# Interface Chemistry of an Antibody Fv Against a Deinococcus PqqD Family Protein

A tyrosine, the only one in the target sequence, lies on a strand between a methionine and a glutamine. It marks the site considered here, on a PqqD family protein from Deinococcus, of which this sequence may be one domain.

Target sequence: MTRRCLRGASIVCGMDTKMIWTTTPEVMATELPDAVVILDEGGEMYQLSGVARAIWLALPADLETLTATVTAQFEVGVQAAQADISAFLSEMTQKGLLTQSG

Starting antibody Fv: VH: QVQLVQSGAEVKKPGASVKVSCKASGYTSTNYAISWVRQAPGQGIEWMGWIIPNTGTTNYAQKVQGRVTMTTDRSTSTAYMDLRSLRSDDTAVYYCAREESDSRFLIRINSEEMVWGQGTTVTVSS VL: DVVMTQSPLSLPVTLGQPASISCRSSQSLDPYENLSLLNWFQQRPGQSPRRLIYKYSKRASGVPDRFSGSGSGTDFTLKISRVEAEDVGFYYCMQLSITPSTFGGGTKVEIK

The predicted pose of the binder on its target:
Amino acid sequence: MTRRCLRGASIVCGMDTKMIWTTTPEVMATELPDAVVILDEGGEMYQLSGVARAIWLALPADLETLTATVTAQFEVGVQAAQADISAFLSEMTQKGLLTQSG
Amino acid sequence: QVQLVQSGAEVKKPGASVKVSCKASGYTSTNYAISWVRQAPGQGIEWMGWIIPNTGTTNYAQKVQGRVTMTTDRSTSTAYMDLRSLRSDDTAVYYCAREESDSRFLIRINSEEMVWGQGTTVTVSS
Amino acid sequence: DVVMTQSPLSLPVTLGQPASISCRSSQSLDPYENLSLLNWFQQRPGQSPRRLIYKYSKRASGVPDRFSGSGSGTDFTLKISRVEAEDVGFYYCMQLSITPSTFGGGTKVEIK
């Protein structure tokens, strides 16, 4: 039995000159006041908080949008925010929790 | 290997506060979560909440919301659970527990490995 | 919150005999069909809890193979195939499938 992705690739509707990050279809997420708890297809359960929570809840998005999201909510400079966002996106993609297109 | 050592037993009067410490030693990572649970005499384990030291994020069980504050001191690798307005039904053994992670962003909650402290007995009586 | 109900509350057993502990949840724990996040913990007298089983059926590292877990949906079972003296203590189920995480009330295993 396969899990159905309810979030389609809505970002593929035209130009692909921008990198867009989306959550992997089989991942389930529950939003809490200070965290997001995610459950992947293999049954691994993770907790995201702080900046990681903010990035997750803003997906799908490109780096520019995520940077704006983080700097609006946290006292961090643009360069520091982009470093955190890039590291987050890389790690989550490597773990199969996000996909990218562009 | 991480080891968790908790502060010693405490006897308190109703209305007082207690602050239990949980010091990690041995191998430590920069990203982990500390959970706090308690066990009243003759009863099962009750989850109280967790804290993520790297972000300061907390999540408290509804039953203790408003009376509990969880904090950390990263310079000493010590977590604290402060429970206020103590009642006799707060008498319990309090445990900290933690899972290590090599991620700045993810805390694995359901892994095969979890480390527990030895427990701290808190007695609330007049 | 999800209520976890254990039975029996007290389980006297004979050394070398099998033991079985039941845990029932007030809601199904299968958000991903057959991926129930149910743990079993052992608490020996005077010791901290230790994880025996995670993901309802997987033994944690260092746990003897006489311990096994099974179940799905709302009904879960911990079995000890041959009880040994060191198995005395309390056993708890805990679910992580539905936030907040919740524990069962415990089962005391005693040997005569």

All structures and binding effects are computed, not measured, and may be mistaken. Numbering runs sequentially along each chain, and binder residues are labelled VH or VL. Each step edits the best design so far, beginning with an Fv that has no reliable modelled position on the target.

## 1. VH positions 104 and 105

The first step changes VH R to E at position 104 and F to M at position 105, and predicted affinity decreases. These CDR-H3 edits reverse a charge and remove an aromatic ring. Neither design docks convincingly, so contacts cannot explain the difference. The starting design stays.

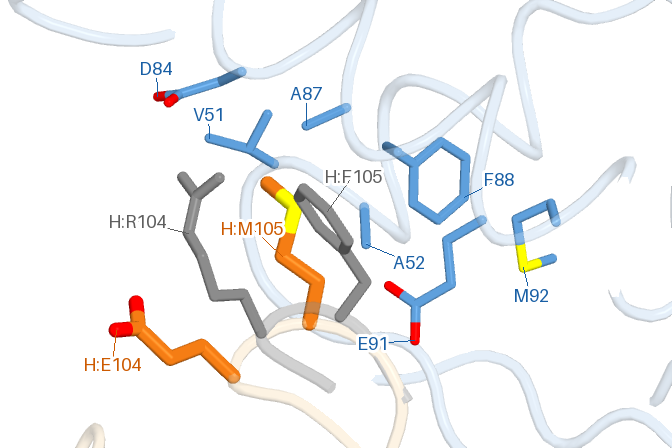
VH R to E at position 104 and F to M at position 105 near target D84, F88 and E91, with old side chains gray, new ones orange and target residues blue. The close-ups each come from a single predicted structure, whose polar contacts are dashed; only those that persist from model to model count as bonds in the text.

## 2. VH position 109 and VL position 32

Pairing VH I to L at position 109 with VL Y to L at position 32 leaves predicted affinity about the same. One edit shifts a side-chain branch in CDR-H3, and the other removes a ring from CDR-L1. The placement remains uncertain, and neither is kept.

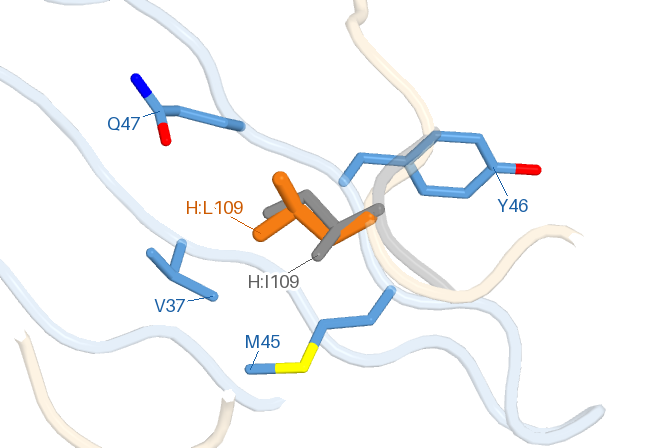
VH I to L at position 109, with target V37, M45, Y46 and Q47.

## 3. VH positions 108 and 109

Changing VH R to L at position 108 together with I to L at position 109 is computed to be favorable. A defined complex now emerges. VH L108 rests against target E44 and Y46, while VH L109 meets target M45, Y46 and Q47 and forms a backbone-to-backbone hydrogen bond with M45.

Leucines plausibly suit the nonpolar faces of this strand. Step 2 hints that L109 alone is insufficient, but neither edit is isolated. Both are carried forward.

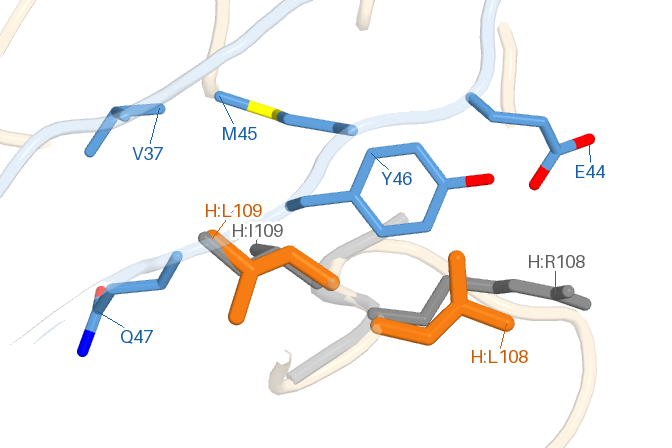
VH R to L at position 108 and I to L at position 109, beside target E44, M45, Y46 and Q47.

## 4. VL position 100

With VL P to S at position 100, the Fv is expected to be a stronger binder. Neither residue holds a lasting contact with the target. Nearby in CDR-L3, however, VL I98 gains packing against target L32 and V37, while VH W50, VH T57 and VL P31 lose contact with target A35, S49 and M28, respectively. Removing proline may let the loop settle onto a hydrophobic patch. The serine is retained.

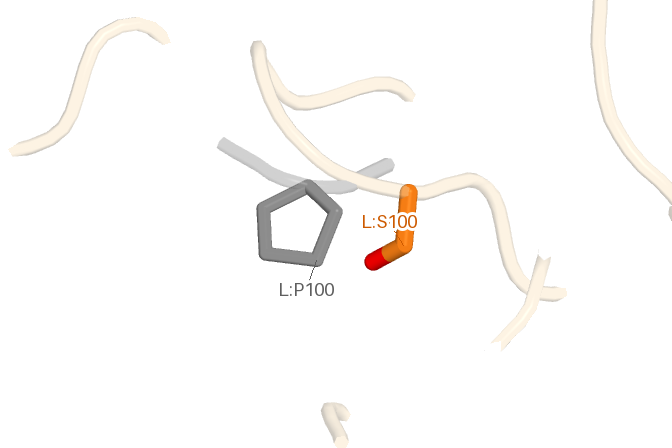
VL P to S at position 100, with no target residue close enough to show.

## 5. VL position 35

The edit VL L to I at position 35 is computed to be roughly neutral. In CDR-L1, leucine touches target L39, whereas isoleucine also reaches M28 and A29. Other contacts appear, including VL L96 with target M45, but VL Y32 loses its packing on target L39. The wider contact brings no evident benefit, and leucine stays.

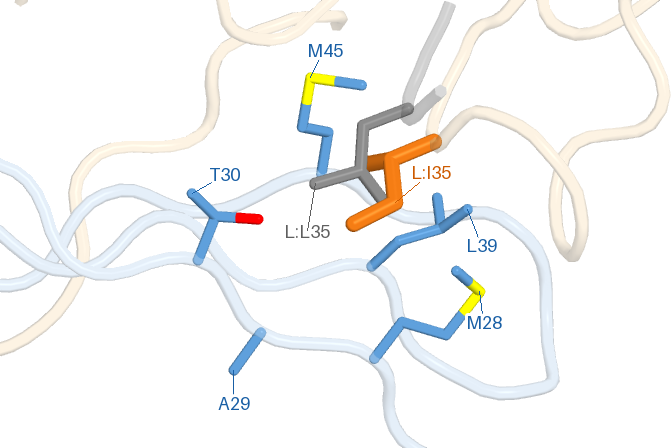
VL L to I at position 35, among target M28, A29 and L39.

## 6. VH position 107 and VL position 32

When VH I to K at position 107 accompanies VL Y to K at position 32, predicted affinity decreases sharply. Beforehand, VH I107 pairs its backbone with that of target Q47, and VL Y32 lies against target L39 and hydrogen-bonds to the E41 backbone. Afterwards, the Fv cannot be placed reliably. Either lysine could disturb these interactions, and both are discarded.

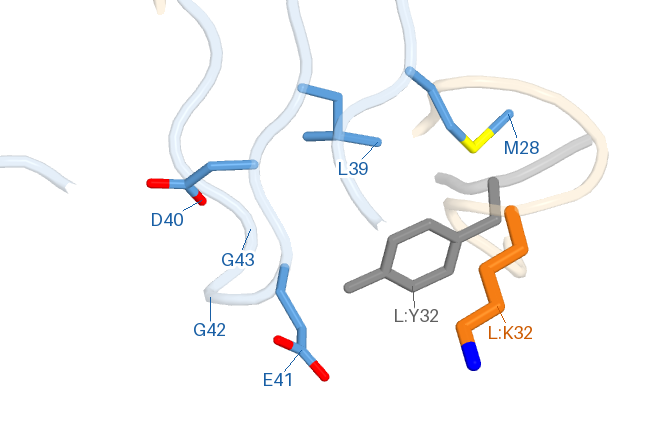
VL Y to K at position 32, near target M28, L39 and E41.

## 7. VH position 105 and VL position 31

Combining VH F to L at position 105 with VL P to G at position 31 is computed to be strongly unfavorable. In the best design so far, VH F105 sits against target helix residues A87 and F88, and VL P31 touches target L39. The variant has no dependable binding geometry. Lost ring packing or a looser CDR-L1 could be responsible, and neither edit is kept.

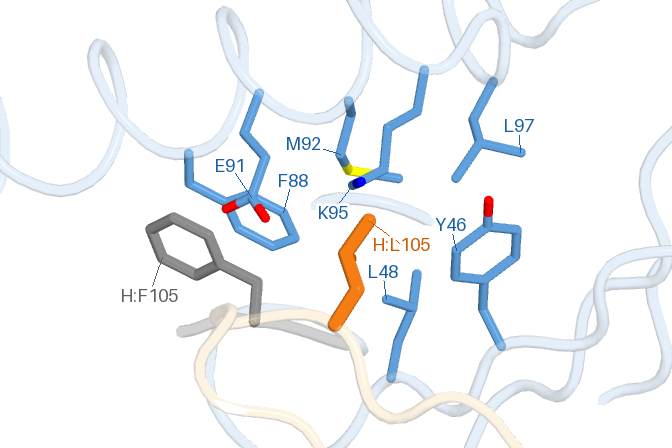
VH F to L at position 105, with target F88, E91 and M92.

## 8. VH position 106 and VL position 35

An Fv carrying VH L to K at position 106 and VL L to Y at position 35 is expected to be a much weaker binder. VH L106 normally nestles between target Y46 and L48 on the strand and M92 and K95 on the helix, while VL L35 contacts target L39. No convincing complex remains. Burying a charge is a plausible cost, although the bulkier tyrosine may also contribute. Both leucines stay.

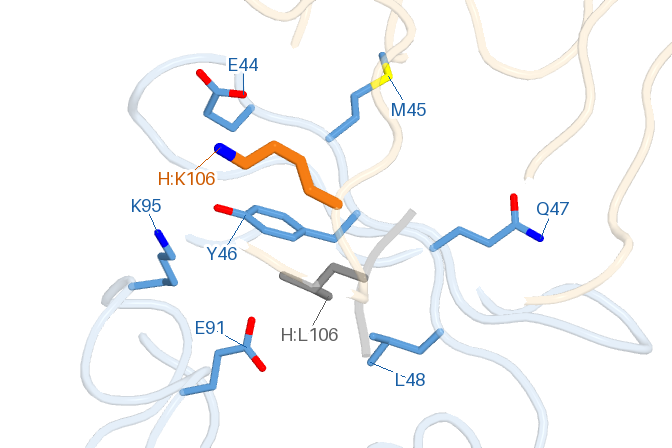
VH L to K at position 106, near target Y46, L48 and K95.

## 9. VH position 105

On its own, VH F to L at position 105 greatly decreases predicted affinity. Packing on target A87 and F88 gives way to an uncertain placement, so this edit suffices for a loss like that in step 7. Leucine is hydrophobic but probably cannot replace the broad ring against the helix. Phenylalanine remains.

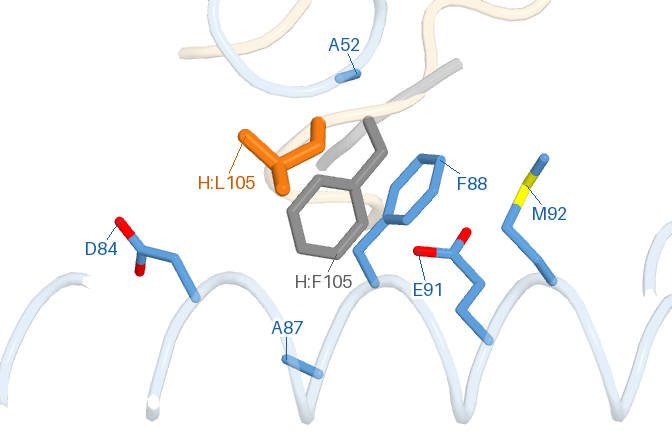
VH F to L at position 105, beside target D84, A87 and F88.

## 10. VH position 103

Predicted affinity increases with VH S to T at position 103. Serine hydrogen-bonds to target E91, whereas threonine packs against it. The backbones of VH R104 and F105 now hydrogen-bond to that glutamate, and VH F105 also reaches target D84. The branched threonine may shape CDR-H3 so that its backbone amides face the carboxylate. This becomes the best design so far.

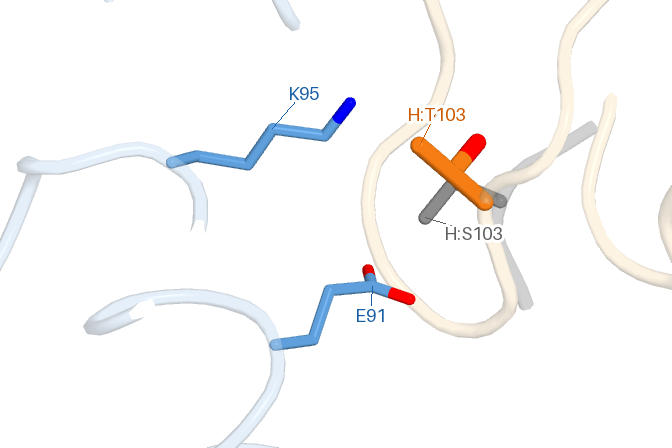
VH S to T at position 103, with target E91 and K95.

## 11. VH position 29

The edit VH S to F at position 29 is computed to be highly unfavorable. This CDR-H1 serine has no persistent target contact, yet the variant no longer docks with any certainty. The interface offers no explanation, though a large ring might distort the antibody's own loop. The edit is dropped.

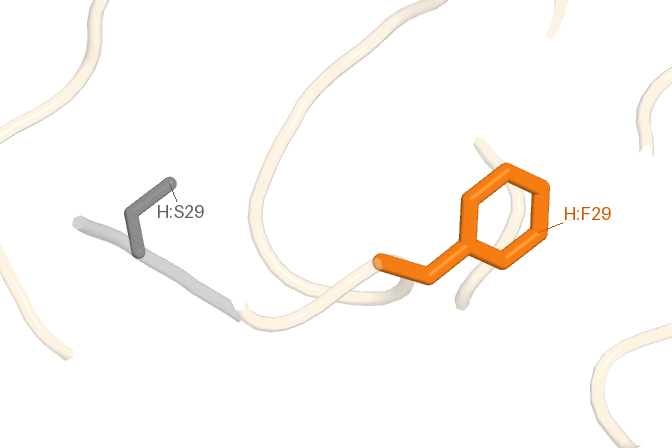
VH S to F at position 29, overlaid on the earlier design's pose, with no target residue near enough to draw.

## 12. VH position 52 and VL position 32

With VH I to L at position 52 and VL Y to Q at position 32, the design is expected to be a weaker binder. Either CDR-H2 residue only grazes target Q47 and S49. VL Y32 packs against target M28 and L39 and bonds to the E41 backbone, whereas glutamine merely brushes M28.

Losing the ring is the likelier cause, despite a new contact between VH F105 and target A52, but the edits are not separated. Neither is retained.

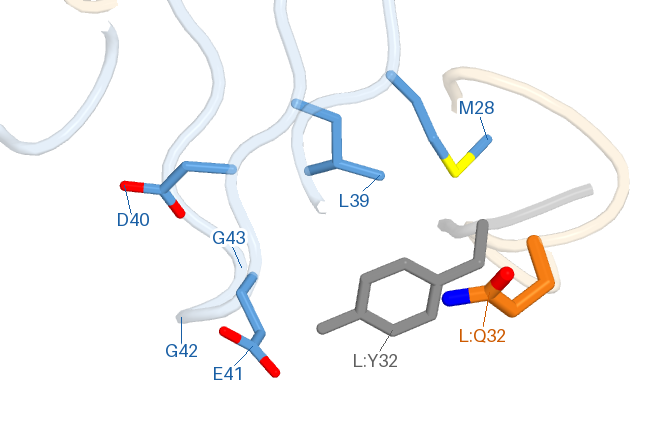
VL Y to Q at position 32, beside target M28, L39 and E41.

## 13. VH position 105

The edit VH F to L at position 105 recurs, now alongside VH T103, and predicted affinity decreases steeply. Here phenylalanine contacts target D84, A87, F88 and E91, with a backbone hydrogen bond to E91. With leucine, the complex is again poorly defined. The threonine apparently cannot compensate for the ring, which stays.

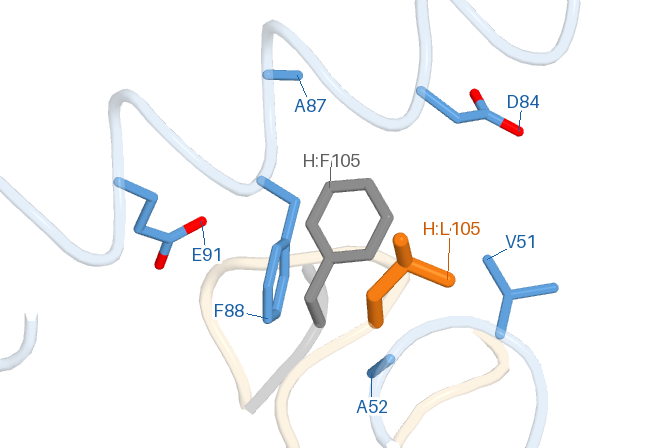
VH F to L at position 105, among target D84, A87, F88 and E91.

## 14. VH position 106

Changing VH L to E at position 106 is computed to be strongly unfavorable. Leucine contacts target Y46, L48, E91, M92, K95 and L97, and its backbone bonds to E91. The glutamate variant has no trustworthy placement. Together with step 8, this suggests a largely hydrophobic pocket that accommodates neither charge. The edit is rejected.

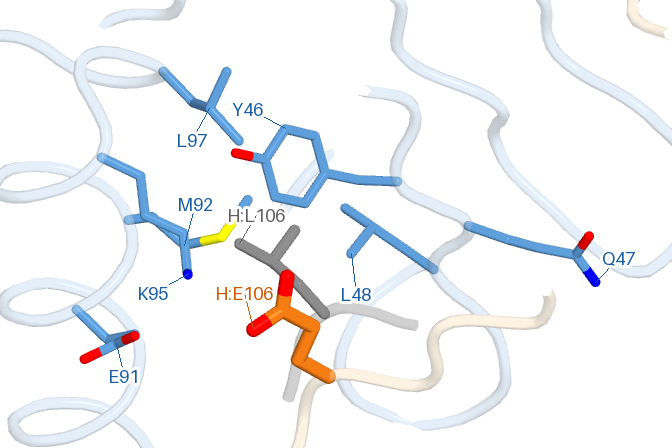
VH L to E at position 106, with target Y46, L48, E91, M92, K95 and L97.

## 15. VL positions 37 and 99

After VL L to F at position 37 and T to S at position 99, the Fv is expected to be a stronger binder. Both leucine and phenylalanine in CDR-L1 lean on target M45, while neither CDR-L3 residue steadily touches the target. Aromatic rings often pack well against methionine sulfur, but an indirect effect of the serine is also possible. Both edits are carried forward.

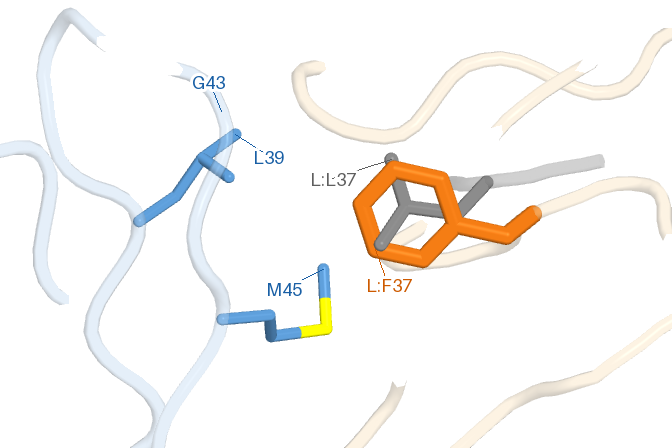
VL L to F at position 37, near target L39, G43 and M45.

## 16. VH position 99

Predicted affinity decreases greatly with VH E to D at position 99. Neither residue maintains a target contact, so the interface does not account for the loss. The shorter side chain may support the base of CDR-H3 less well. Glutamate stays.

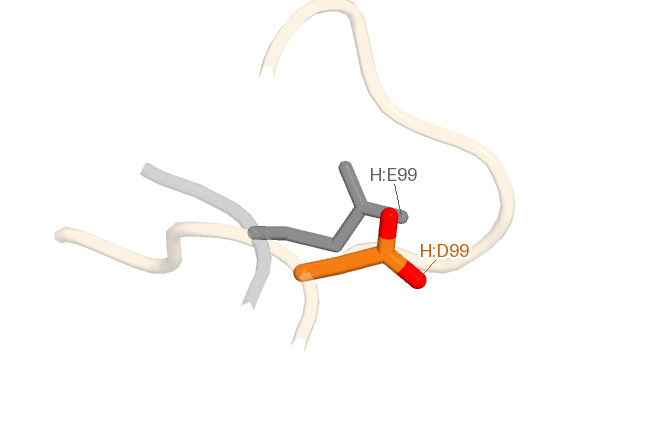
VH E to D at position 99, with no target residue within drawing range.

## The resulting design and the target's preferences

The overall best design comes from step 15. It has a confidently modelled interface and is expected to be a much stronger binder than the start. Its new residues are VH T103, L108 and L109, and VL F37, S99 and S100.

Final sequence: VH: QVQLVQSGAEVKKPGASVKVSCKASGYTSTNYAISWVRQAPGQGIEWMGWIIPNTGTTNYAQKVQGRVTMTTDRSTSTAYMDLRSLRSDDTAVYYCAREESDTRFLILLNSEEMVWGQGTTVTVSS VL: DVVMTQSPLSLPVTLGQPASISCRSSQSLDPYENLSFLNWFQQRPGQSPRRLIYKYSKRASGVPDRFSGSGSGTDFTLKISRVEAEDVGFYYCMQLSISSSTFGGGTKVEIK

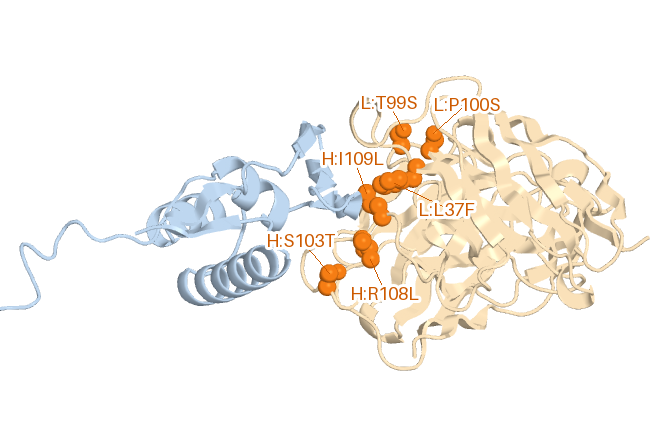
The whole final complex, with the target pale blue, the binder pale orange and side chains that differ from the start as orange spheres.

The predictions favor a hydrophobic CDR-H3 that bridges the target's strand and helix. It carries an aromatic ring at VH 105 against target A87 and F88, a leucine at VH 106 in the pocket beside target Y46, and leucines at VH 108 and 109 along the strand. The backbone contributes too: VH 107 and 109 pair with target Q47 and M45, while VH 104 to 106 bond to target E91, with threonine preferred to serine at VH 103.

In VL, the favored design covers the neighboring nonpolar surface with aromatic and aliphatic side chains: Y32 on target M28 and L39, L35 and F37 on target M45, and I98 on target L32 and V37. Serine is preferred to proline at VL 100. Positive charges sit where they have partners, with VH R104 forming a salt bridge to target D84 and VL K55 to target E44.

The predictions argue against exchanging the VH 105 ring for leucine or placing charge at VH 106. On the weaker evidence of paired edits, they also discourage lysine at VH 107 and flexible polar replacements for VL Y32. Even away from the contacts, they favor keeping the small VH S29 and the full length of VH E99.